# Shaping a minibinder against ferredoxin

The target is ferredoxin from Planctomycetota.

Target sequence: MAHVVTAPCVGCKYTDCVVVCPMECFYGDEQQLYIDPNDCIDCGACFPECPVEAIFLDANVPAKWSGFVQLNADRVEVLKPLGARVTEKISR

Starting binder: SPAARARAARRLARRQAAAMRRVRRMIRRKDGRSPASRELLRDVDEFLRGAETPAGPRRFRPFRRRLRPRRKRILKQ

The two are predicted to dock like this:
């Protein structure tokens, strides 16, 4: 079980959530942020921090965005070897 | 202004401290009695002392980096 970054984050430049994550399990590309499901401990600290309300527990992801569960997992596997971990708020 | 920056830093510090209190509860539920868990709980408690100050975010960044592998071992198996 993990939290998942979903569609409202696409094109998102906000990183308020990453600065509270105790596992540092956020990764990013030019499209959005992604959560590594293998490292996420489901603490929920990031959920209230997202200004566009893009973060859900995987079981709570709205059906219209169900593809983001696998998208987060797939993108992290590509981004992790590239060193694309995001741990600090990115200035817009 | 310096005061506004300090207030913002304190607000962030409170949110980071709240995240660490969530982690503390999870460690206690999963396995609060093992030596590894006791050591991690001591470190979390030490971080939480005085965490809700404007200096808190600067302390949190290196703290979580040092402890991430240990938290994963205990909480994500």
């Amino acid at each position: 079980m993990a939290h998942v970054v979903t569609a409202p984050c696409v094109g998102c430049k906000y990183t308020d959530c990453v600065v509270v994550c105790p596992m540092e399990c956020f990764y990013g590309d030019e499209q959005q942020l992604y959560i590594d499901p293998n490292d996420c401990i489901d603490c929920g600290a990031c959920f209230p921090e997202c200004p566009v309300e893009a973060i859900f527990l995987d079981a709570n992801v709205p059906a219209k965005w169900s593809g983001f569960v696998q998208l987060n997992a797939d993108r992290v596997e590509v981004l992790k070897p590239l060193g694309a971990r995001v741990t600090e708020k990115i200035s817009r | 202004s310096p005061a506004a920056r300090a207030r913002a830093a304190r607000r962030l510090a409170r949110r980071q401290a709240a995240a660490m209190r969530r982690v503390r509860r999870m460690i206690r539920r999963k396995d609060g009695r093992s030596p590894a868990s006791r050591e991690l709980l001591r470190d979390v408690d030490e971080f939480l002392r005085g965490a809700e100050t404007p200096a808190g975010p600067r302390r949190f960044r290196p703290f979580r980096r040092r402890l991430r592998p240990r938290r994963k071992r205990i909480l994500k198996q």

All complexes here are computer models, and the binding outcomes are predicted from them rather than measured.

## Helix 3 near target V20 to E24

Binder R65 grazes target E24, while R68 forms a salt bridge with it and rests on M23. What happens with R65F and R68P together? The pair is predicted to be deleterious. Neither new residue keeps a steady contact. Losing the bridge may matter, and proline may also distort the helix.

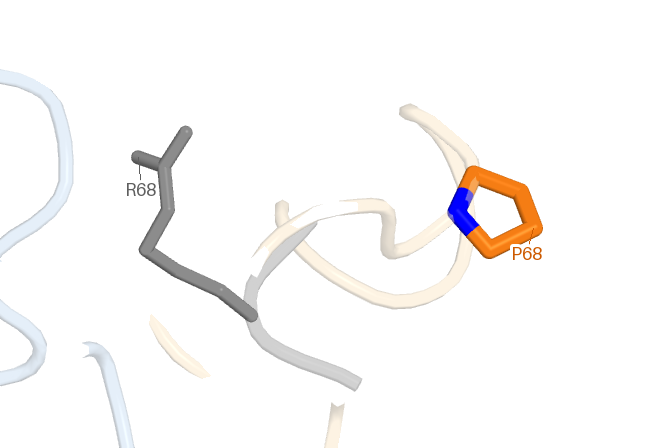
R68P, with the old binder overlaid on the new pose: old side chains are gray, new ones orange and target residues blue, though none is near enough here. The close-ups each come from a single predicted structure, whose polar contacts are dashed; the text counts only contacts that most of the models share.

Binder F60 lies against target V20. Can F60S do the same job? The prediction is deleterious, and the mutant cannot be placed reliably on the target. Serine is probably too small and polar to cover the valine.

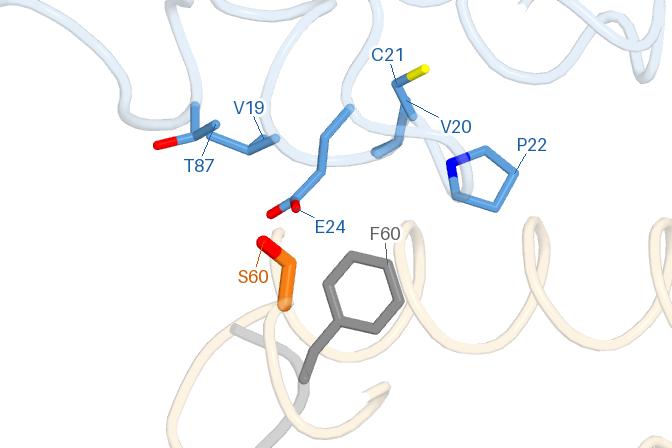
F60S beside target V19 to P22, E24 and T87.

## Helices 1 and 3 along the target backbone

Binder R15 makes a salt bridge with target E49. Binder K76 hydrogen-bonds to the backbone of target M1, P37 and C40 and lies along N38 to C40. How do R15N and K76I fare? They are predicted to be strongly deleterious, leaving no dependable pose. Both remove a positive charge facing an acidic surface, so either could be responsible.

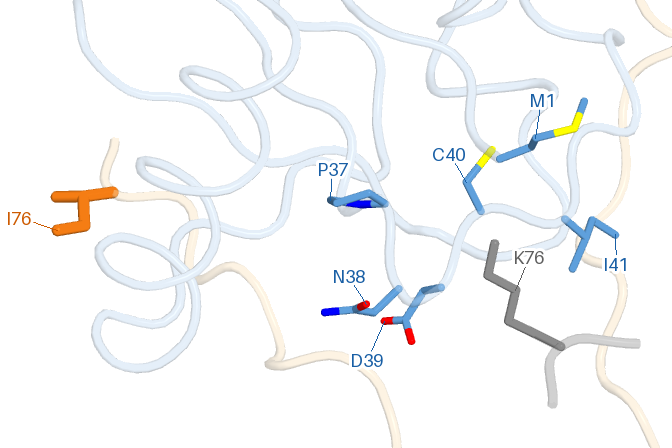
K76I overlaid on the earlier pose, near target M1 and P37 to I41.

What about K76T, paired with Q16N, where binder Q16 bonds to the backbone of target V19 and touches V20? This mutant is also predicted to be strongly deleterious, and its placement is uncertain. Both replacements are polar, but may be too short to reach the original partners.

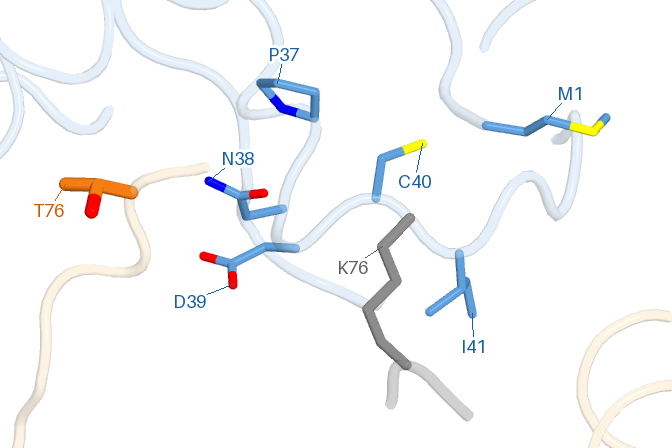
K76T overlaid on the earlier pose, near target M1 and P37 to I41.

Binder L12 only brushes target V19 and V20. What if L12F accompanies K76I? Again the computed effect is strongly deleterious, without a clear pose. Losing K76 is the common thread in these mutants, suggesting that its long, charged side chain matters, although it is never changed alone.

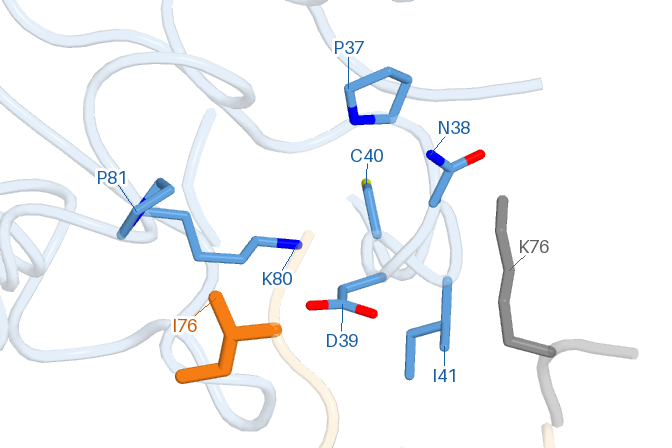
K76I overlaid on the earlier pose, near target P37 to I41, K80 and P81.

Binder R64 bridges to target E24 and hydrogen-bonds to the backbone of V18, C21 and T87. What follows from R64Y, with R15M at the E49 contact? The prediction is strongly deleterious, and no trustworthy pose emerges. Tyrosine probably cannot reproduce arginine's network of bonds, though R15M may share the cost.

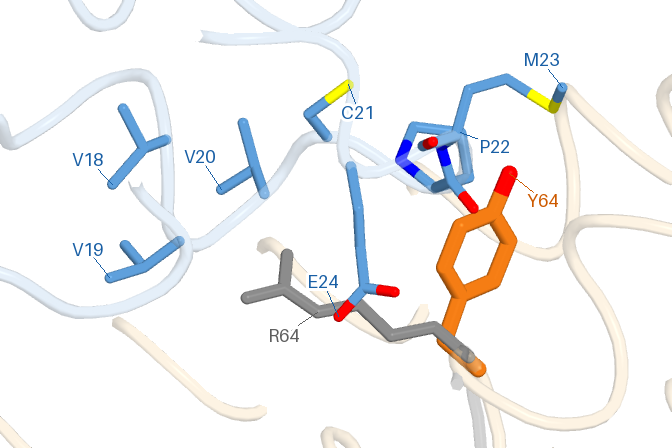
R64Y overlaid on the earlier pose, beside target V18 to E24.

## The rim of the interface

How does R65Y fare alone, given that binder R65 just skims target E24? It is predicted to be deleterious, so the starting binder remains the reference. Tyrosine finds no lasting partner. Even a loosely placed arginine may contribute attraction to the acidic target.

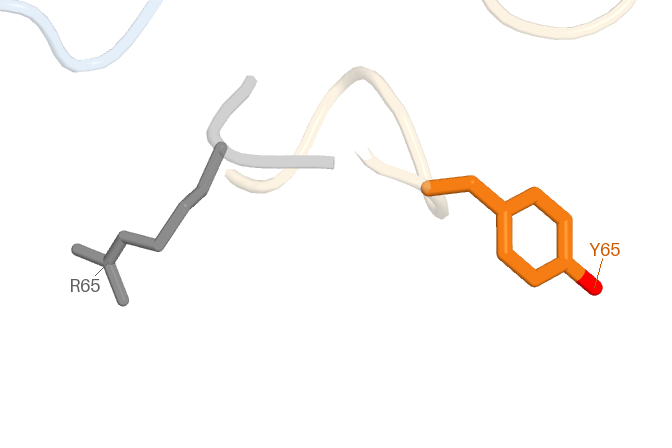
R65Y, with the old binder overlaid on the new pose and no target residue in range.

Neither binder S34, in a loop, nor R59, in helix 3, touches the target steadily. Do S34D and R59A matter? Together they are predicted to be beneficial, and this mutant becomes the reference. The new residues make no steady contact either. Elsewhere, binder R22, R64 and R71 gain contacts with target G44, P22 and N38 respectively, while binder K72 loses target D39 and K76 loses its bond to M1. These shifts do not clearly explain the gain.

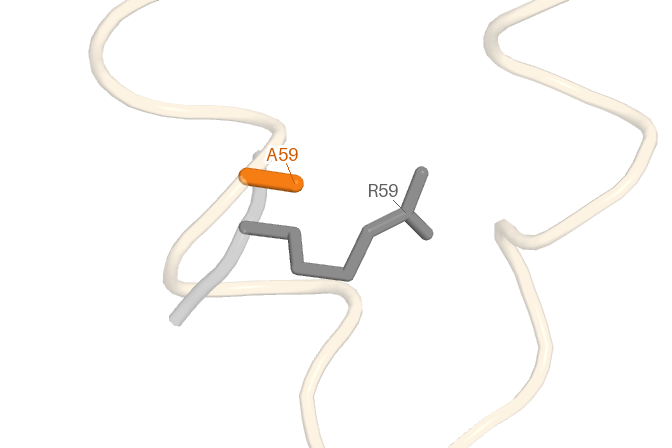
R59A, with no target residue close enough to show.

## Around target V19, V20 and E88

What does F60V do at the binder's contact with target V20? Its predicted effect is strongly deleterious. Valine makes no stable contact, the pose shifts, and binder F63 moves onto target V20 to P22. Binder R61 loses its bridge to target E88, and R64 its bond to V18. Hydrophobic character alone seems insufficient without phenylalanine's size.

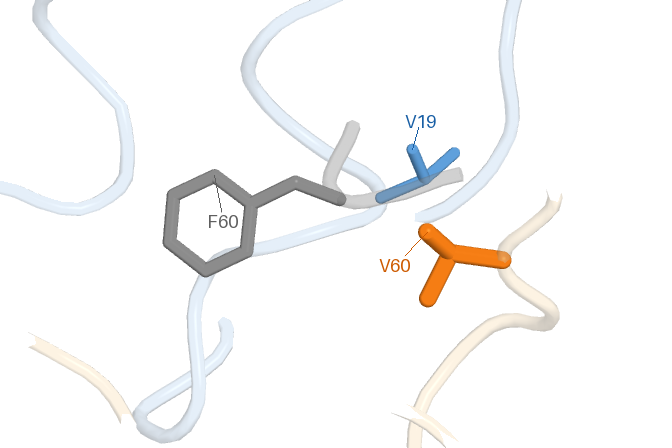
F60V near target V19, with the old binder overlaid on the new pose.

In the reference, binder L12 rests on target V19 and R61 pairs with target E88. Where do L12E and R61L lead? The model rates them strongly deleterious and settles on no convincing pose. An acid beside a valine, a lost salt bridge and a less positive binder could all contribute.

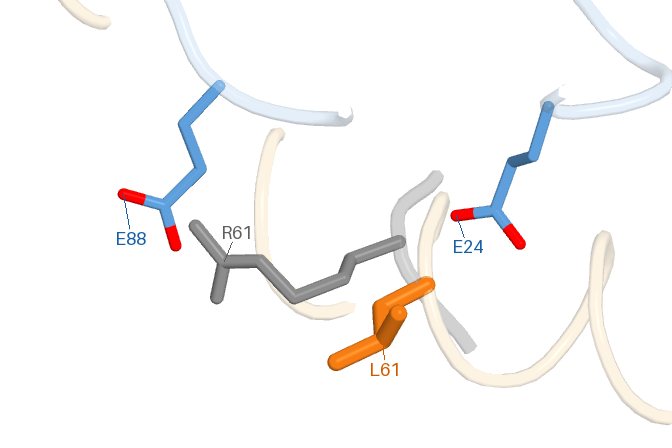
R61L near target E24 and E88.

## Helix 3 across target V20 to E24 and N38 to I41

Binder R71 now touches target M23, D39 and I41 and bonds to the backbone of N38 and D39, while binder loop residue E52 has no steady partner. What do E52D and R71F bring? The pair is predicted to be beneficial and joins the reference. F71 sits on target P22 and M23, binder K72 meets M23 and D39, and D52 stays unengaged. The ring plausibly suits the nonpolar proline and methionine, though this mutant does not separate the two changes.

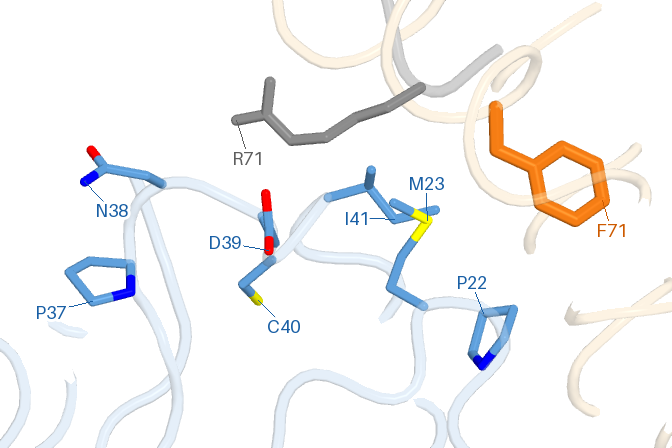
R71F among target P22, M23 and P37 to I41.

Binder F60 covers target V20, and L75 leans on target I41. Can F60M and L75I stand in for them? The predicted result is deleterious. I75 keeps its partner, but M60 does not, and binder R64 loses its bonds to target V18 and C21. As with serine and valine, the missing ring at position 60 is a likely cause, though L75I may contribute.

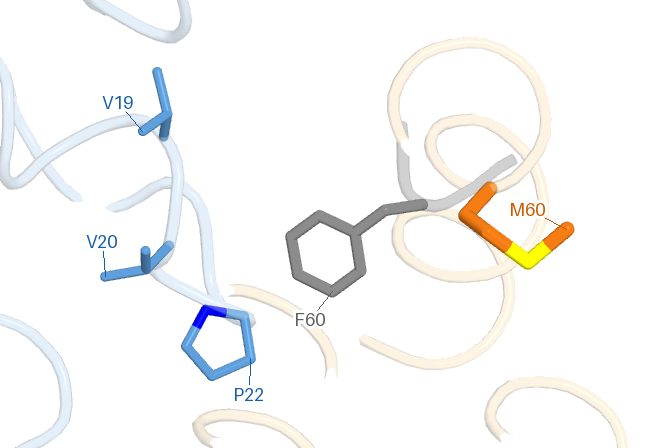
F60M beside target V19, V20 and P22.

Binder R68 touches target M23 and bridges to E24, but also sits near the target's positive R85. How does R68V balance out? It is predicted to be strongly deleterious. Valine still meets M23, but the bridge disappears and binder F71 leaves target P22. Attraction to E24 apparently outweighs any repulsion from R85.

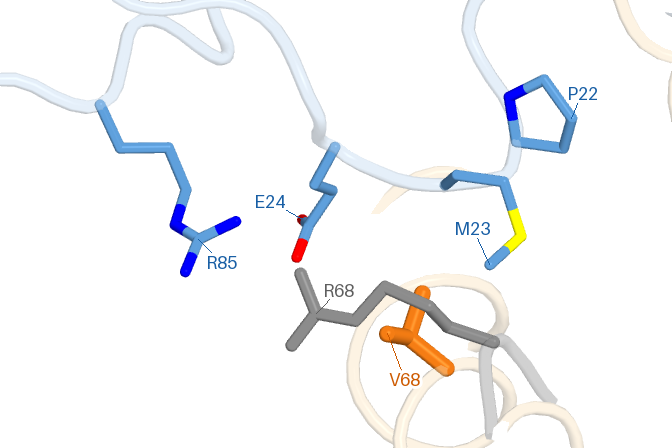
R68V near target P22, M23, E24 and R85.

Binder A59 has no steady contact, whereas F71 covers target P22 and M23. What if A59R and F71R restore both arginines? The computed outcome is strongly deleterious. R71 bonds to the backbone of target N38 to C40 but does not cover P22, and binder K72 loses its packing against M23 and D39. Since binder D34 and D52 remain, A59, F71 or both appear important to the earlier gains.

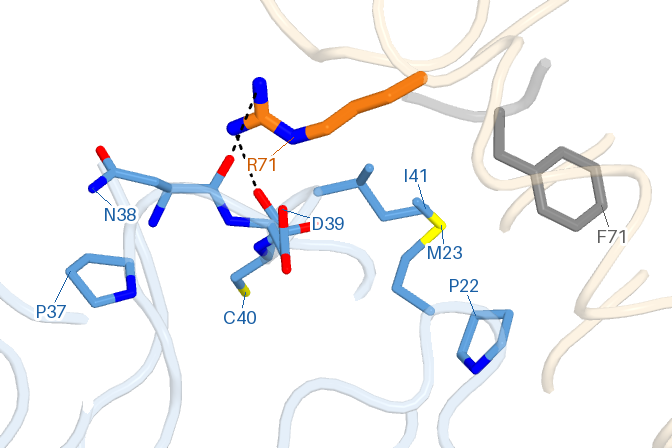
F71R among target P22, M23 and P37 to I41.

Binder R15 bridges to target E49 and bonds to the backbone of D16, while R68 bridges to target E24. How do R15M and R68I compare? They are predicted to be strongly deleterious. M15 still touches target E49, and I68 touches M23 and E24, but neither can form a salt bridge. Mere contact with these acids seems a poor substitute for opposite charge.

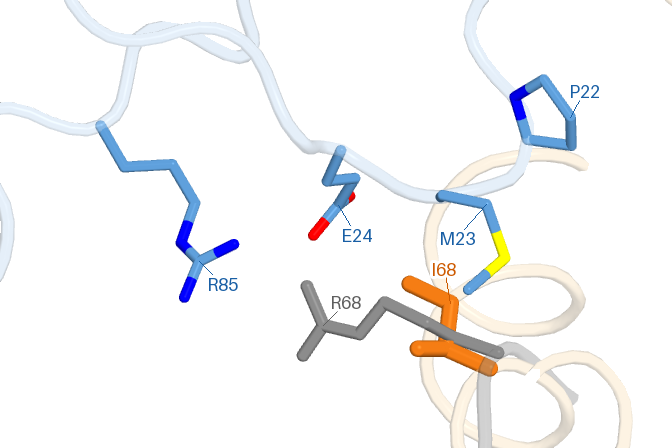
R68I near target P22, M23, E24 and R85.

## The middle of helix 3

Binder L67 has no persistent target contact in the reference. Does L67Q make a difference? The change is predicted to be beneficial and is carried forward. Q67 also lacks a partner, so contacts do not explain the result. A polar side chain may simply suit this position better.

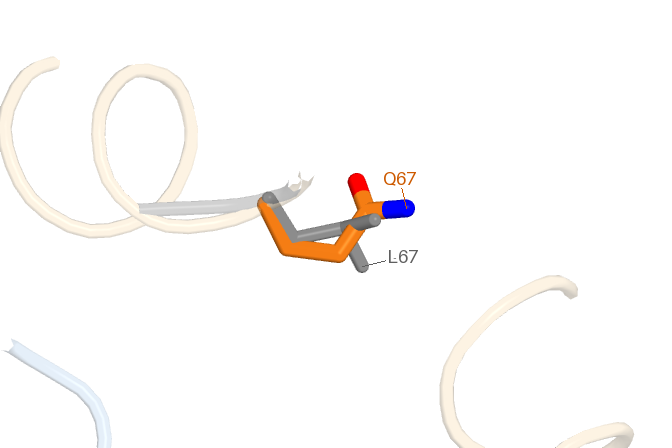
L67Q, with no target residue close enough to show.

Binder R64 touches target P22, bridges to E24 and bonds to the backbone of V18, C21 and T87. What does R64H do on its own? The prediction is strongly deleterious. Histidine touches P22 and E24 but forms neither the bridge nor the backbone bonds. Like tyrosine, it probably lacks the needed combination of reach, charge and hydrogen-bond donors.

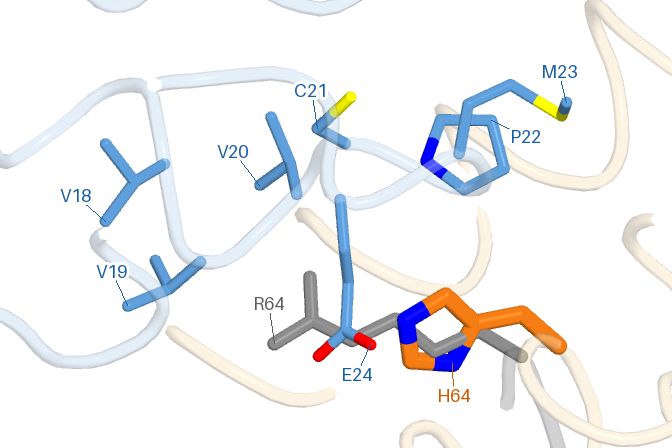
R64H beside target V18 to E24.

## The whole interface

The best design carries S34D, E52D, R59A, L67Q and R71F, and is predicted to be a far better binder than the start, with a confidently modelled interface.

Final binder: SPAARARAARRLARRQAAAMRRVRRMIRRKDGRDPASRELLRDVDEFLRGADTPAGPRAFRPFRRRQRPRFKRILKQ

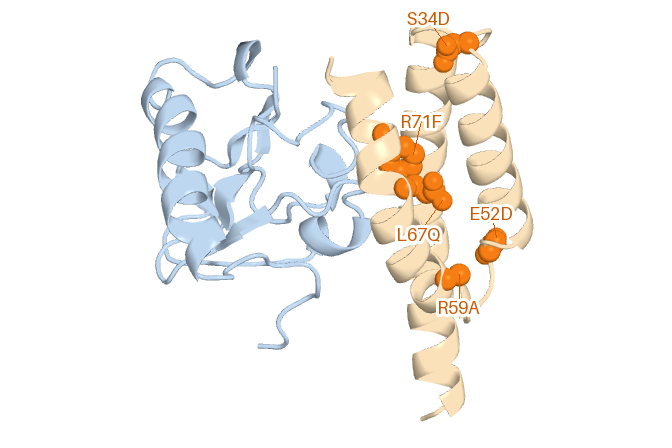
The final complex, with the target pale blue, the binder pale orange and side chains that differ from the start as orange spheres.

The predictions favor long, positive binder side chains facing the target's acids and backbone: R64 and R68 at target E24, R15 at E49, R61 at E88, and K76 at the P37 to C40 loop. Single changes support R64, R68 and also R65, which bridges to E24 in the final model. The evidence for R15, R61 and K76 comes only from paired changes.

They also favor aromatic rings over the target's nonpolar patch, with binder F60 on V20 and, less certainly, F71 on P22 and M23. Away from direct contact, the preferred design has alanine at 59 and glutamine at 67, so positive charge does not seem useful everywhere. The models argue against replacing the ring at 60, shortening side chains that reach the target backbone, or trading salt bridges for hydrophobic contact.